Engineer: The target is a bacterial response regulatory domain-containing protein.

Target sequence: MKGNDNDITILMAEDDDGHALLVQERFESVGVRNALIRFKDGQKVWDFLTGTEKPGAEPDKRYLLLLDIRMPGLDGIEILRRVKQDPRLKNIPVIMLTTTDDPKEIGVCYELGCNNYLVKPVEFEKFAEVIKRLGLFLMIVKVSKLKAG

Starting minibinder sequence: SDEEAKEELAREFKRRLKESGLEFDPEAADEFLDYLRKNYSFSDYYEFFPELYSFYSSLIKQEFAPGDPEGKRLYNFLKQILDYVVEKQKEQ

This is the structural model for those sequences.
Amino acid sequence: MKGNDNDITILMAEDDDGHALLVQERFESVGVRNALIRFKDGQKVWDFLTGTEKPGAEPDKRYLLLLDIRMPGLDGIEILRRVKQDPRLKNIPVIMLTTTDDPKEIGVCYELGCNNYLVKPVEFEKFAEVIKRLGLFLMIVKVSKLKAG
Amino acid sequence: SDEEAKEELAREFKRRLKESGLEFDPEAADEFLDYLRKNYSFSDYYEFFPELYSFYSSLIKQEFAPGDPEGKRLYNFLKQILDYVVEKQKEQ
Repeated sequence: MKGNDNDITILMAEDDDGHALLVQERFESVGVRNALIRFKDGQKVWDFLTGTEKPGAEPDKRYLLLLDIRMPGLDGIEILRRVKQDPRLKNIPVIMLTTTDDPKEIGVCYELGCNNYLVKPVEFEKFAEVIKRLGLFLMIVKVSKLKAG
Repeated sequence: SDEEAKEELAREFKRRLKESGLEFDPEAADEFLDYLRKNYSFSDYYEFFPELYSFYSSLIKQEFAPGDPEGKRLYNFLKQILDYVVEKQKEQ
């Protein structure tokens, strides 16, 4: 929460420990200090978002969901569908992660309302750069509801 | 040229930011634009500005009631920059 310029908490649904570590290392290397909560199981990420498990998502916090399509338990496409159909959750930005560039899967994700789609581990570096660009932009504008405390 | 296109976008970004009605930090704006200039080509901006627009549109919807003036000013600024970049892409 405190410790980044935009107070966005990144939720990462990724079951691969190596990929999760790469994201953390890239965040550190580019100076991104957003809080990161990792989930290895799609059901756990859903339970967090709905508040079924404690601690759960907080109404006053802003989230960005980084979501692997291939998750154990609830798969990522189903989580995306549920998030975008829930009036309380649908405005959470979602970036889908995948090891494939299958046009059918990409099409489904965008039809369901994902905000972006990233492929392969090399795009984890691209993701960290995305977060850096977003953070630098947020520092420009002094919009009261987007500023952290 | 690539550098000329980046310089033109930087001028247009700052001009529109000044006209937007948003309170802003000029030094942070320069840091953002300089970061983009140093690390990317202008063709990369065709991905970055839709990206900014997409993410901030979602955040605005999370944080602001529909019609909130502050949210609307930010949305309009992002849309104007996106439209500028899209138009420049078409000119290539």

Analyst: All structures and binding effects here are computed estimates, untested by experiment.

Engineer: Binder A29, in helix 2, rests against target I140, while E70, in helix 4, touches target V143 and hydrogen-bonds to S144. Do A29V and E70Q together leave affinity intact?

Analyst: No, predicted affinity drops sharply, and no reliable bound arrangement emerges. Valine may crowd target I140, or glutamine may be a poorer partner for S144, but their effects cannot be separated. The starting design remains the baseline.

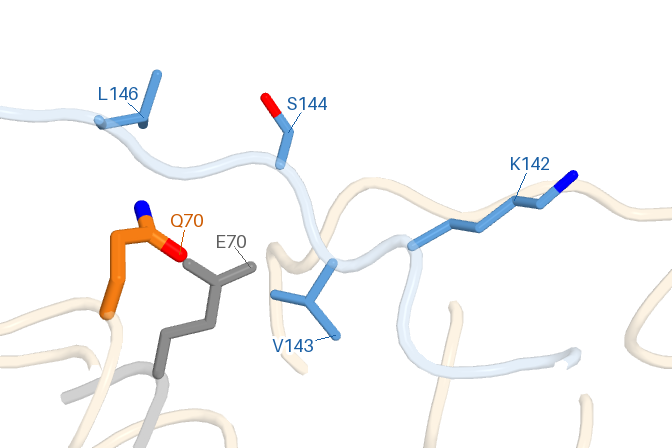
E70Q is shown with target K142, V143, S144 and L146, with the old side chain gray, the new one orange and target residues blue. These views use one predicted model apiece and draw its polar contacts as dashes; the discussion ignores those that don't recur across predictions.

Engineer: Binder E51, in helix 3, contacts target V130 and forms a salt bridge with R133. Is E51M worth it?

Analyst: Probably not; binding is predicted to fall. The binder's placement becomes uncertain, plausibly because neutral methionine cannot replace the charge pairing with target R133. E51 stays.

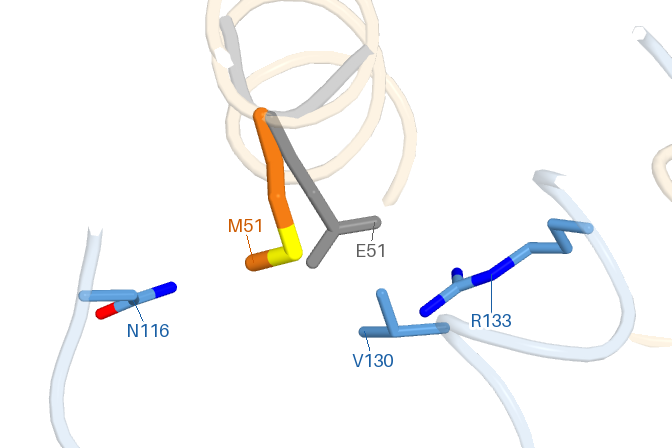
E51M is shown with target N116, V130 and R133.

Engineer: Binder F55, also in helix 3, lies against target P93, I95 and L134. Can F55I be regarded as beneficial?

Analyst: Yes, the predicted gain is large, and this becomes the baseline. Isoleucine keeps target P93 and L134 but gives up I95. Binder S54 gains a backbone hydrogen bond to target N115, while binder Y56 loses its bonds to the target backbone. A smaller hydrophobic side chain may let the helix settle more comfortably.

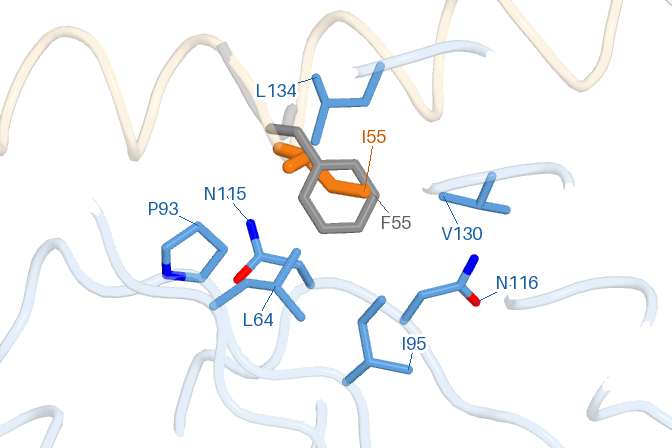
F55I is shown with target residues including P93, I95, N115 and L134.

Engineer: Binder Q62, in helix 3, now touches target I92. Does Q62R leave affinity intact?

Analyst: No, modeled affinity falls steeply. Arginine only grazes target N91, and binder L52 and L59 lose contact with target L134. In this baseline, accommodating it may disturb the packing along the helix. Q62 stays.

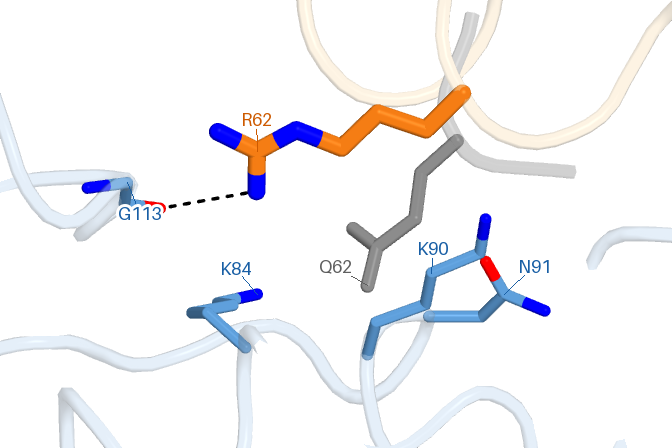
Q62R is shown near target K84, K90 and N91, with the old binder overlaid on the new pose.

Engineer: Binder L17, in helix 1, contacts target I140. Is L17F worth it, paired with Q62H at the position beside target I92?

Analyst: Probably not; much weaker binding is predicted, so neither is kept. Phenylalanine still meets target I140, but histidine hardly reaches N91, and binder L52 again separates from target L134. The resemblance to the previous trial suggests a problem at position 62, though either substitution could be responsible.

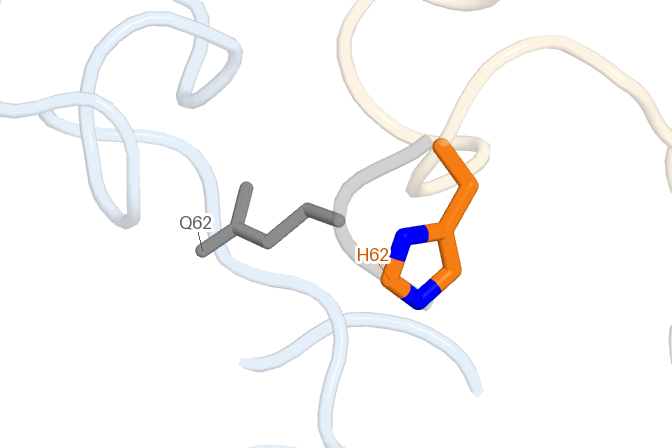
Q62H is shown with the old binder overlaid on the new pose.

Engineer: Can L17I alone, at that same contact with target I140, be regarded as beneficial?

Analyst: No, it is predicted to be inconsequential. Isoleucine only brushes target I140 and V141, which suggests that close packing from this position is dispensable. The baseline keeps L17.

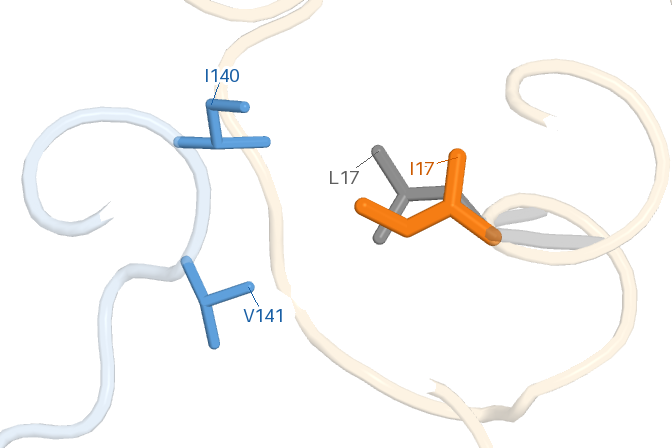
L17I is shown with target I140 and V141.

Engineer: In helix 3, binder F48 leans on target R133, and binder I55 on target P93 and L134. Do F48E and I55M leave affinity intact?

Analyst: No, a large drop is predicted, with no dependable model of the complex. Glutamate may be costly to bury, and flexible methionine may fit less snugly than isoleucine. This trial isolates neither, and both are dropped.

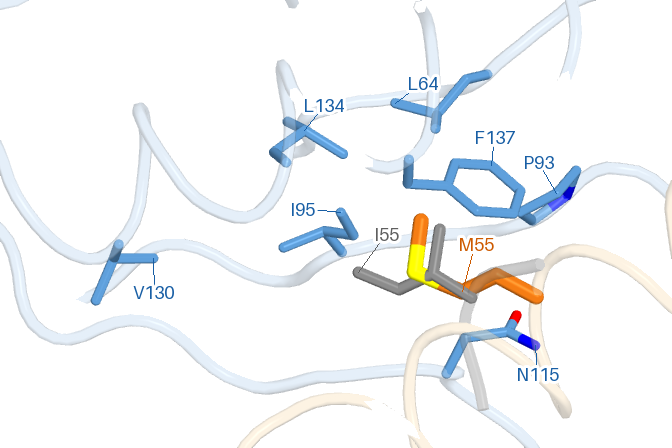
I55M is shown with target residues including L64, P93, I95 and L134.

Engineer: In helix 2, binder E31 touches target L136, and binder F32 spans target L136, F137 and I140. Are E31I and F32D worth it?

Analyst: Probably not; binding is expected to fall heavily, and the binder cannot be placed with confidence. Putting charged aspartate against a hydrophobic patch is a likely cause, although E31I may contribute. The baseline stands.

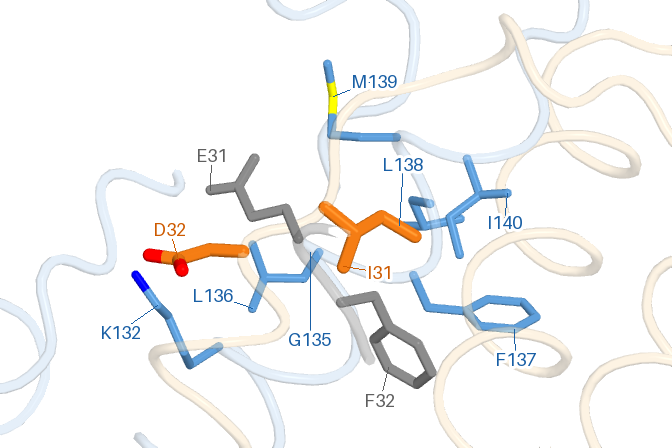
F32D and E31I are shown near target L136, F137 and I140, with the variant overlaid on the earlier design's pose.

Engineer: Binder S54, in helix 3, hydrogen-bonds to target N115 through backbone and side chain. Can S54N be considered beneficial?

Analyst: No, predicted binding is about the same. Asparagine retains those bonds, nestles against target N115 and also bonds to its backbone. The extra interaction may merely repay the cost of shedding water from the amide. S54 stays.

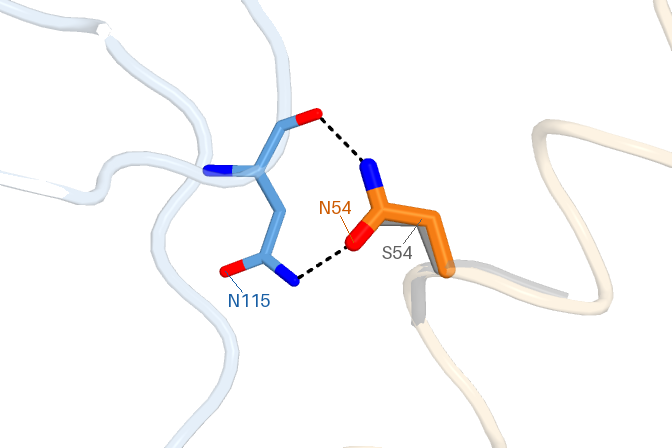
S54N is shown with target N115.

Engineer: Binder Y56, in helix 3, sits against target F137 and L138. Does Y56V leave affinity intact?

Analyst: Predicted affinity actually increases, so V56 joins I55 in the baseline. Valine keeps target F137 and releases L138, while binder L74 regains contact with F137. Removing the bulky ring may help neighboring side chains close around that target phenylalanine.

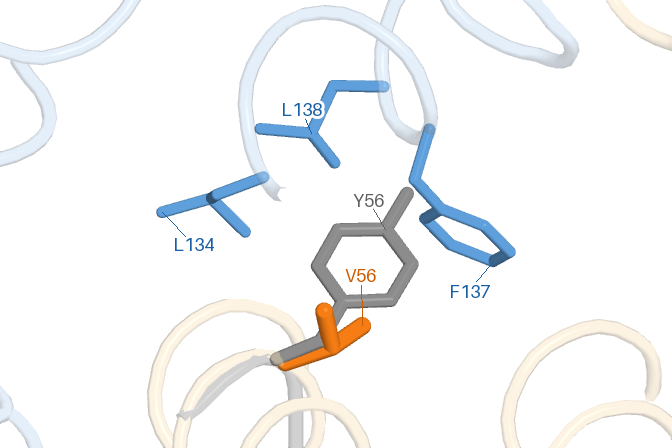
Y56V is shown with target L134, F137 and L138.

Engineer: Binder A65, in the loop after helix 3, has no lasting contact with the target. Is A65P worth it?

Analyst: Not for binding; no real change is expected. Proline makes no persistent contact either, and the loop seems to tolerate its rigidity. Binder K61 and E70 gain hydrogen bonds to target N91 and S144, respectively, without evident benefit. A65 stays.

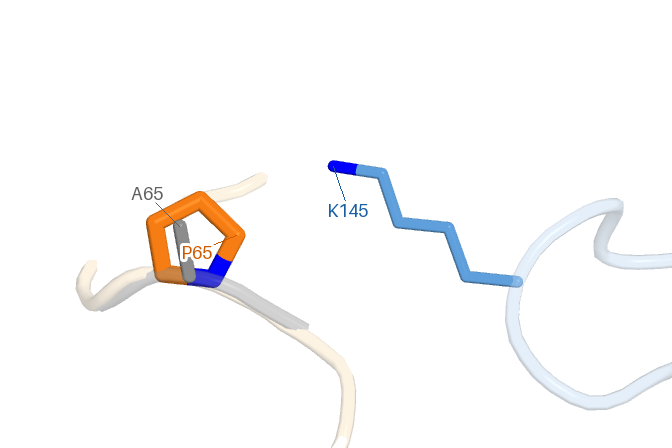
A65P is shown with target K145.

Engineer: Binder E23, in the loop after helix 1, lightly touches target I140 and V141. Can E23S be regarded as beneficial?

Analyst: No, it is computed to make little difference. Serine skims the same target residues and K142, suggesting that the glutamate side chain contributes little. The baseline is unchanged.

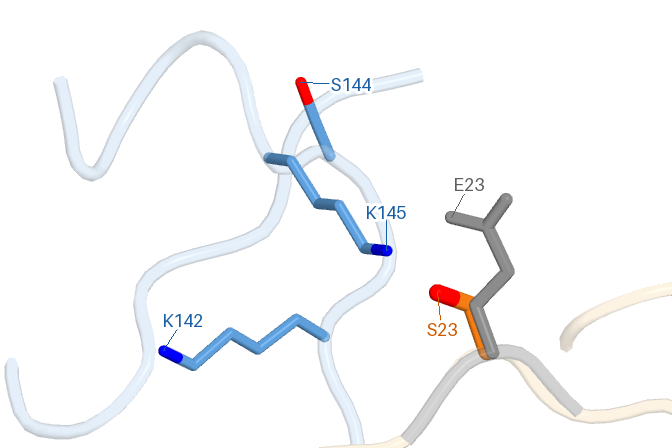
E23S is shown with target K142, S144 and K145.

Engineer: Binder F48 rests on target R133. Binder Q62 now contacts target N91 and I92 and hydrogen-bonds to the backbones of Y63 and N91. Do F48I and Q62R together leave affinity intact?

Analyst: Modeled affinity actually rises, and both enter the baseline. Isoleucine maintains the contact with target R133. Arginine stays against target N91 and I92 but bonds to the backbone of R88 instead, and binder I55 gains target L64. Q62R alone is strongly unfavorable in an earlier baseline, so its effect may depend on binder positions 48 and 56. Neither substitution can take sole credit.

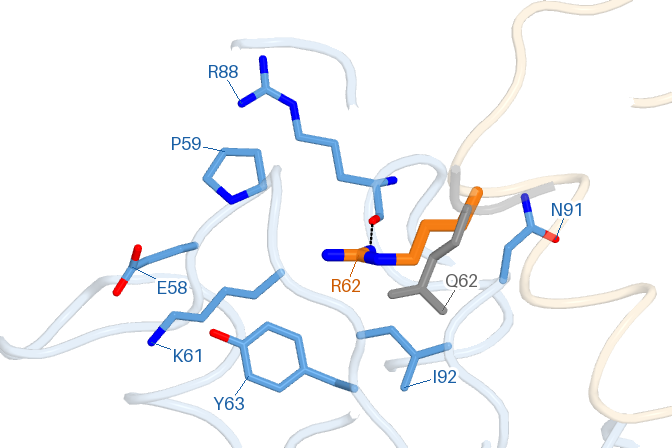
Q62R is shown with target residues including Y63, R88, N91 and I92.

Engineer: With binder I48 lying against positively charged target R133, is I48D worth it?

Analyst: Probably not; a large loss of binding is predicted. Aspartate does form salt bridges with target K126 and R133, but binder Y40 loses its hydrogen bond to R133, and binder L17 and E31 lose packing contacts. The new charge pairs may not compensate for dehydrating a carboxylate and shifting the interface. I48 stays.

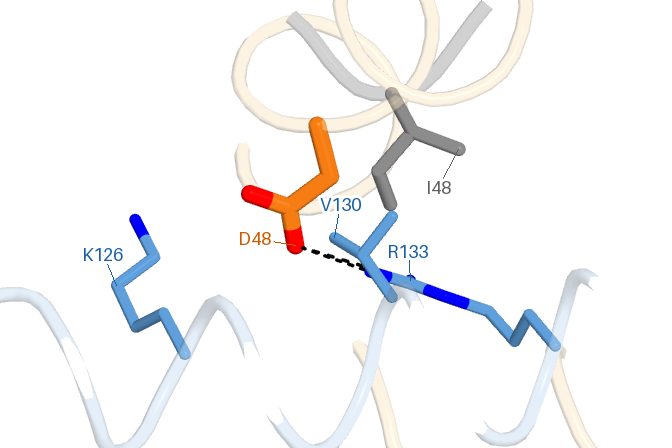
I48D is shown with target K126, V130 and R133.

Engineer: Binder L52, in helix 3, fits against target L134 and F137. Can L52A be considered beneficial?

Analyst: No, it is predicted to be highly detrimental, leaving no trustworthy bound structure. Alanine is probably too short to fill the space beside those hydrophobic residues. The baseline keeps L52.

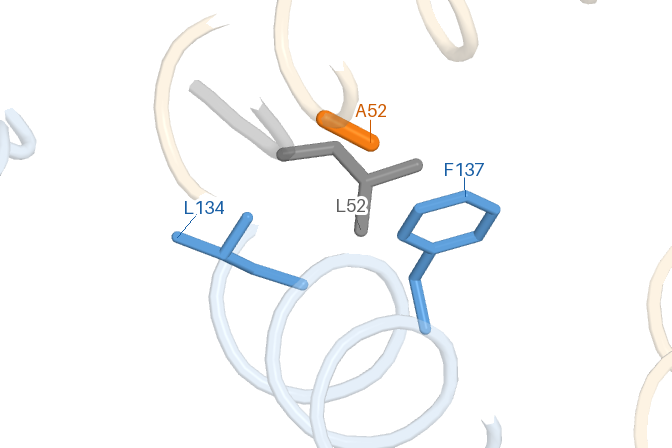
L52A is shown with target L134 and F137.

Engineer: Binder R62 touches target N91 and I92 and bonds to the R88 backbone. Does R62W leave affinity intact?

Analyst: Yes, predicted affinity is essentially intact. Tryptophan loses the hydrogen bond but spreads across the target's own R62, Y63, N91, I92 and P93. Broader packing may offset the lost polar interaction. With no clear gain, the binder keeps arginine.

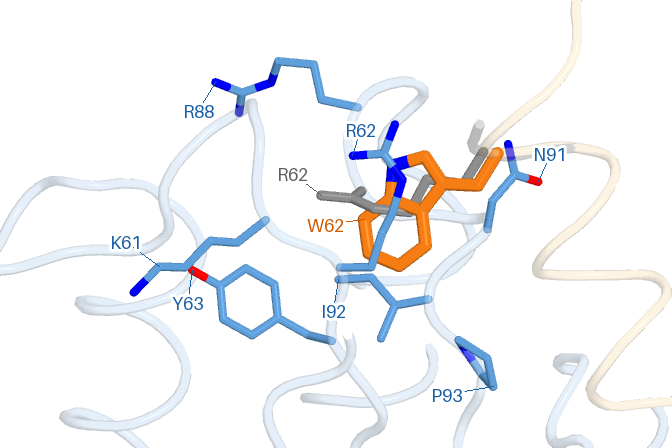
Binder R62W is shown with target residues including R62, Y63, N91, I92 and P93.

Engineer: In the loop after helix 1, binder L22 just reaches target V141, and binder E23 shares a backbone hydrogen bond with target K142. Are L22R and E23F worth it?

Analyst: Probably not; binding is predicted to fall. The backbone bond survives and binder F24 gains target V141, but the new arginine finds no stable partner. These small contact changes do not explain the loss. Neither substitution is kept.

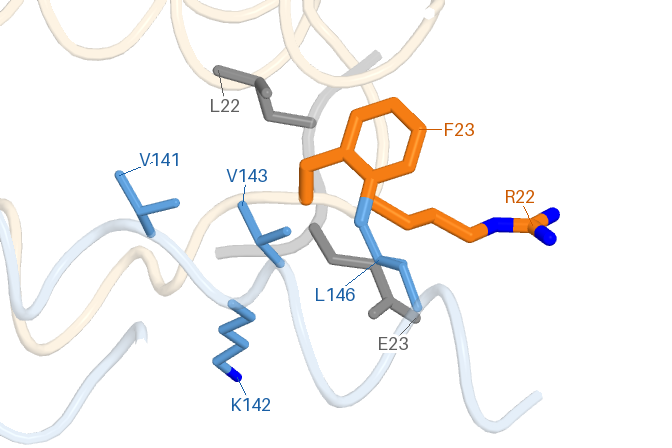
E23F and L22R are shown with target V141, K142, V143 and L146.

Engineer: Binder F32 covers target L136, F137 and I140 from helix 2. Can F32H be regarded as beneficial?

Analyst: No, the predicted penalty is large. Histidine holds target L136 and I140 but loses F137, as does binder F13. Its smaller, more polar ring probably covers this hydrophobic patch poorly, consistent with the trial containing F32D. F32 stays.

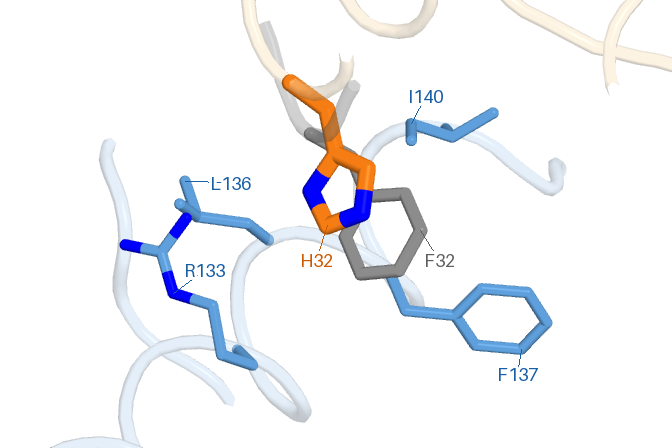
F32H is shown with target R133, L136, F137 and I140.

Engineer: Which design is best overall?

Analyst: The baseline carrying F48I, F55I, Y56V and Q62R. It is predicted to bind far better than the start, and its interface is modeled with confidence.

Final sequence: SDEEAKEELAREFKRRLKESGLEFDPEAADEFLDYLRKNYSFSDYYEIFPELYSIVSSLIKREFAPGDPEGKRLYNFLKQILDYVVEKQKEQ

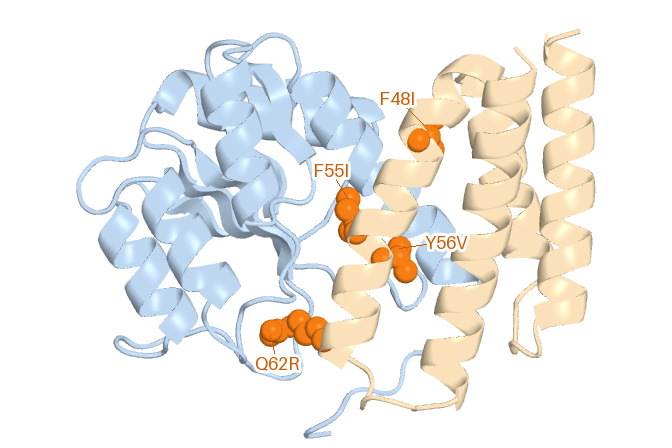
The whole final complex is shown with the target pale blue, the binder pale orange and side chains that differ from the start as orange spheres.

Engineer: What does this target want from a binder?

Analyst: The predictions favor hydrophobic coverage of target L134, L136, F137 and I140. Binder F32 and L52 have the clearest support, with F13, L74, F77 and L78 also surrounding target F137. Bigger is not always better: compact, branched isoleucine at binder position 55 and valine at 56 outperform the aromatic residues they replace.

Around target R133, the models favor glutamate at binder position 51 for a salt bridge and a nonpolar side chain at 48. Near target N91 and I92, binder position 62 accepts arginine or tryptophan once I48 and V56 are present. The binder loop at E23 and D25 bonds to target K142 and I140 through its backbone, and serine serves about as well as glutamate at 23.

The predictions argue against a polar residue at binder position 32, an acid at 48, removing the charge at 51 or shortening 52 to alanine. They also show that an added hydrogen bond or salt bridge need not improve binding, especially when nonpolar packing is lost with it.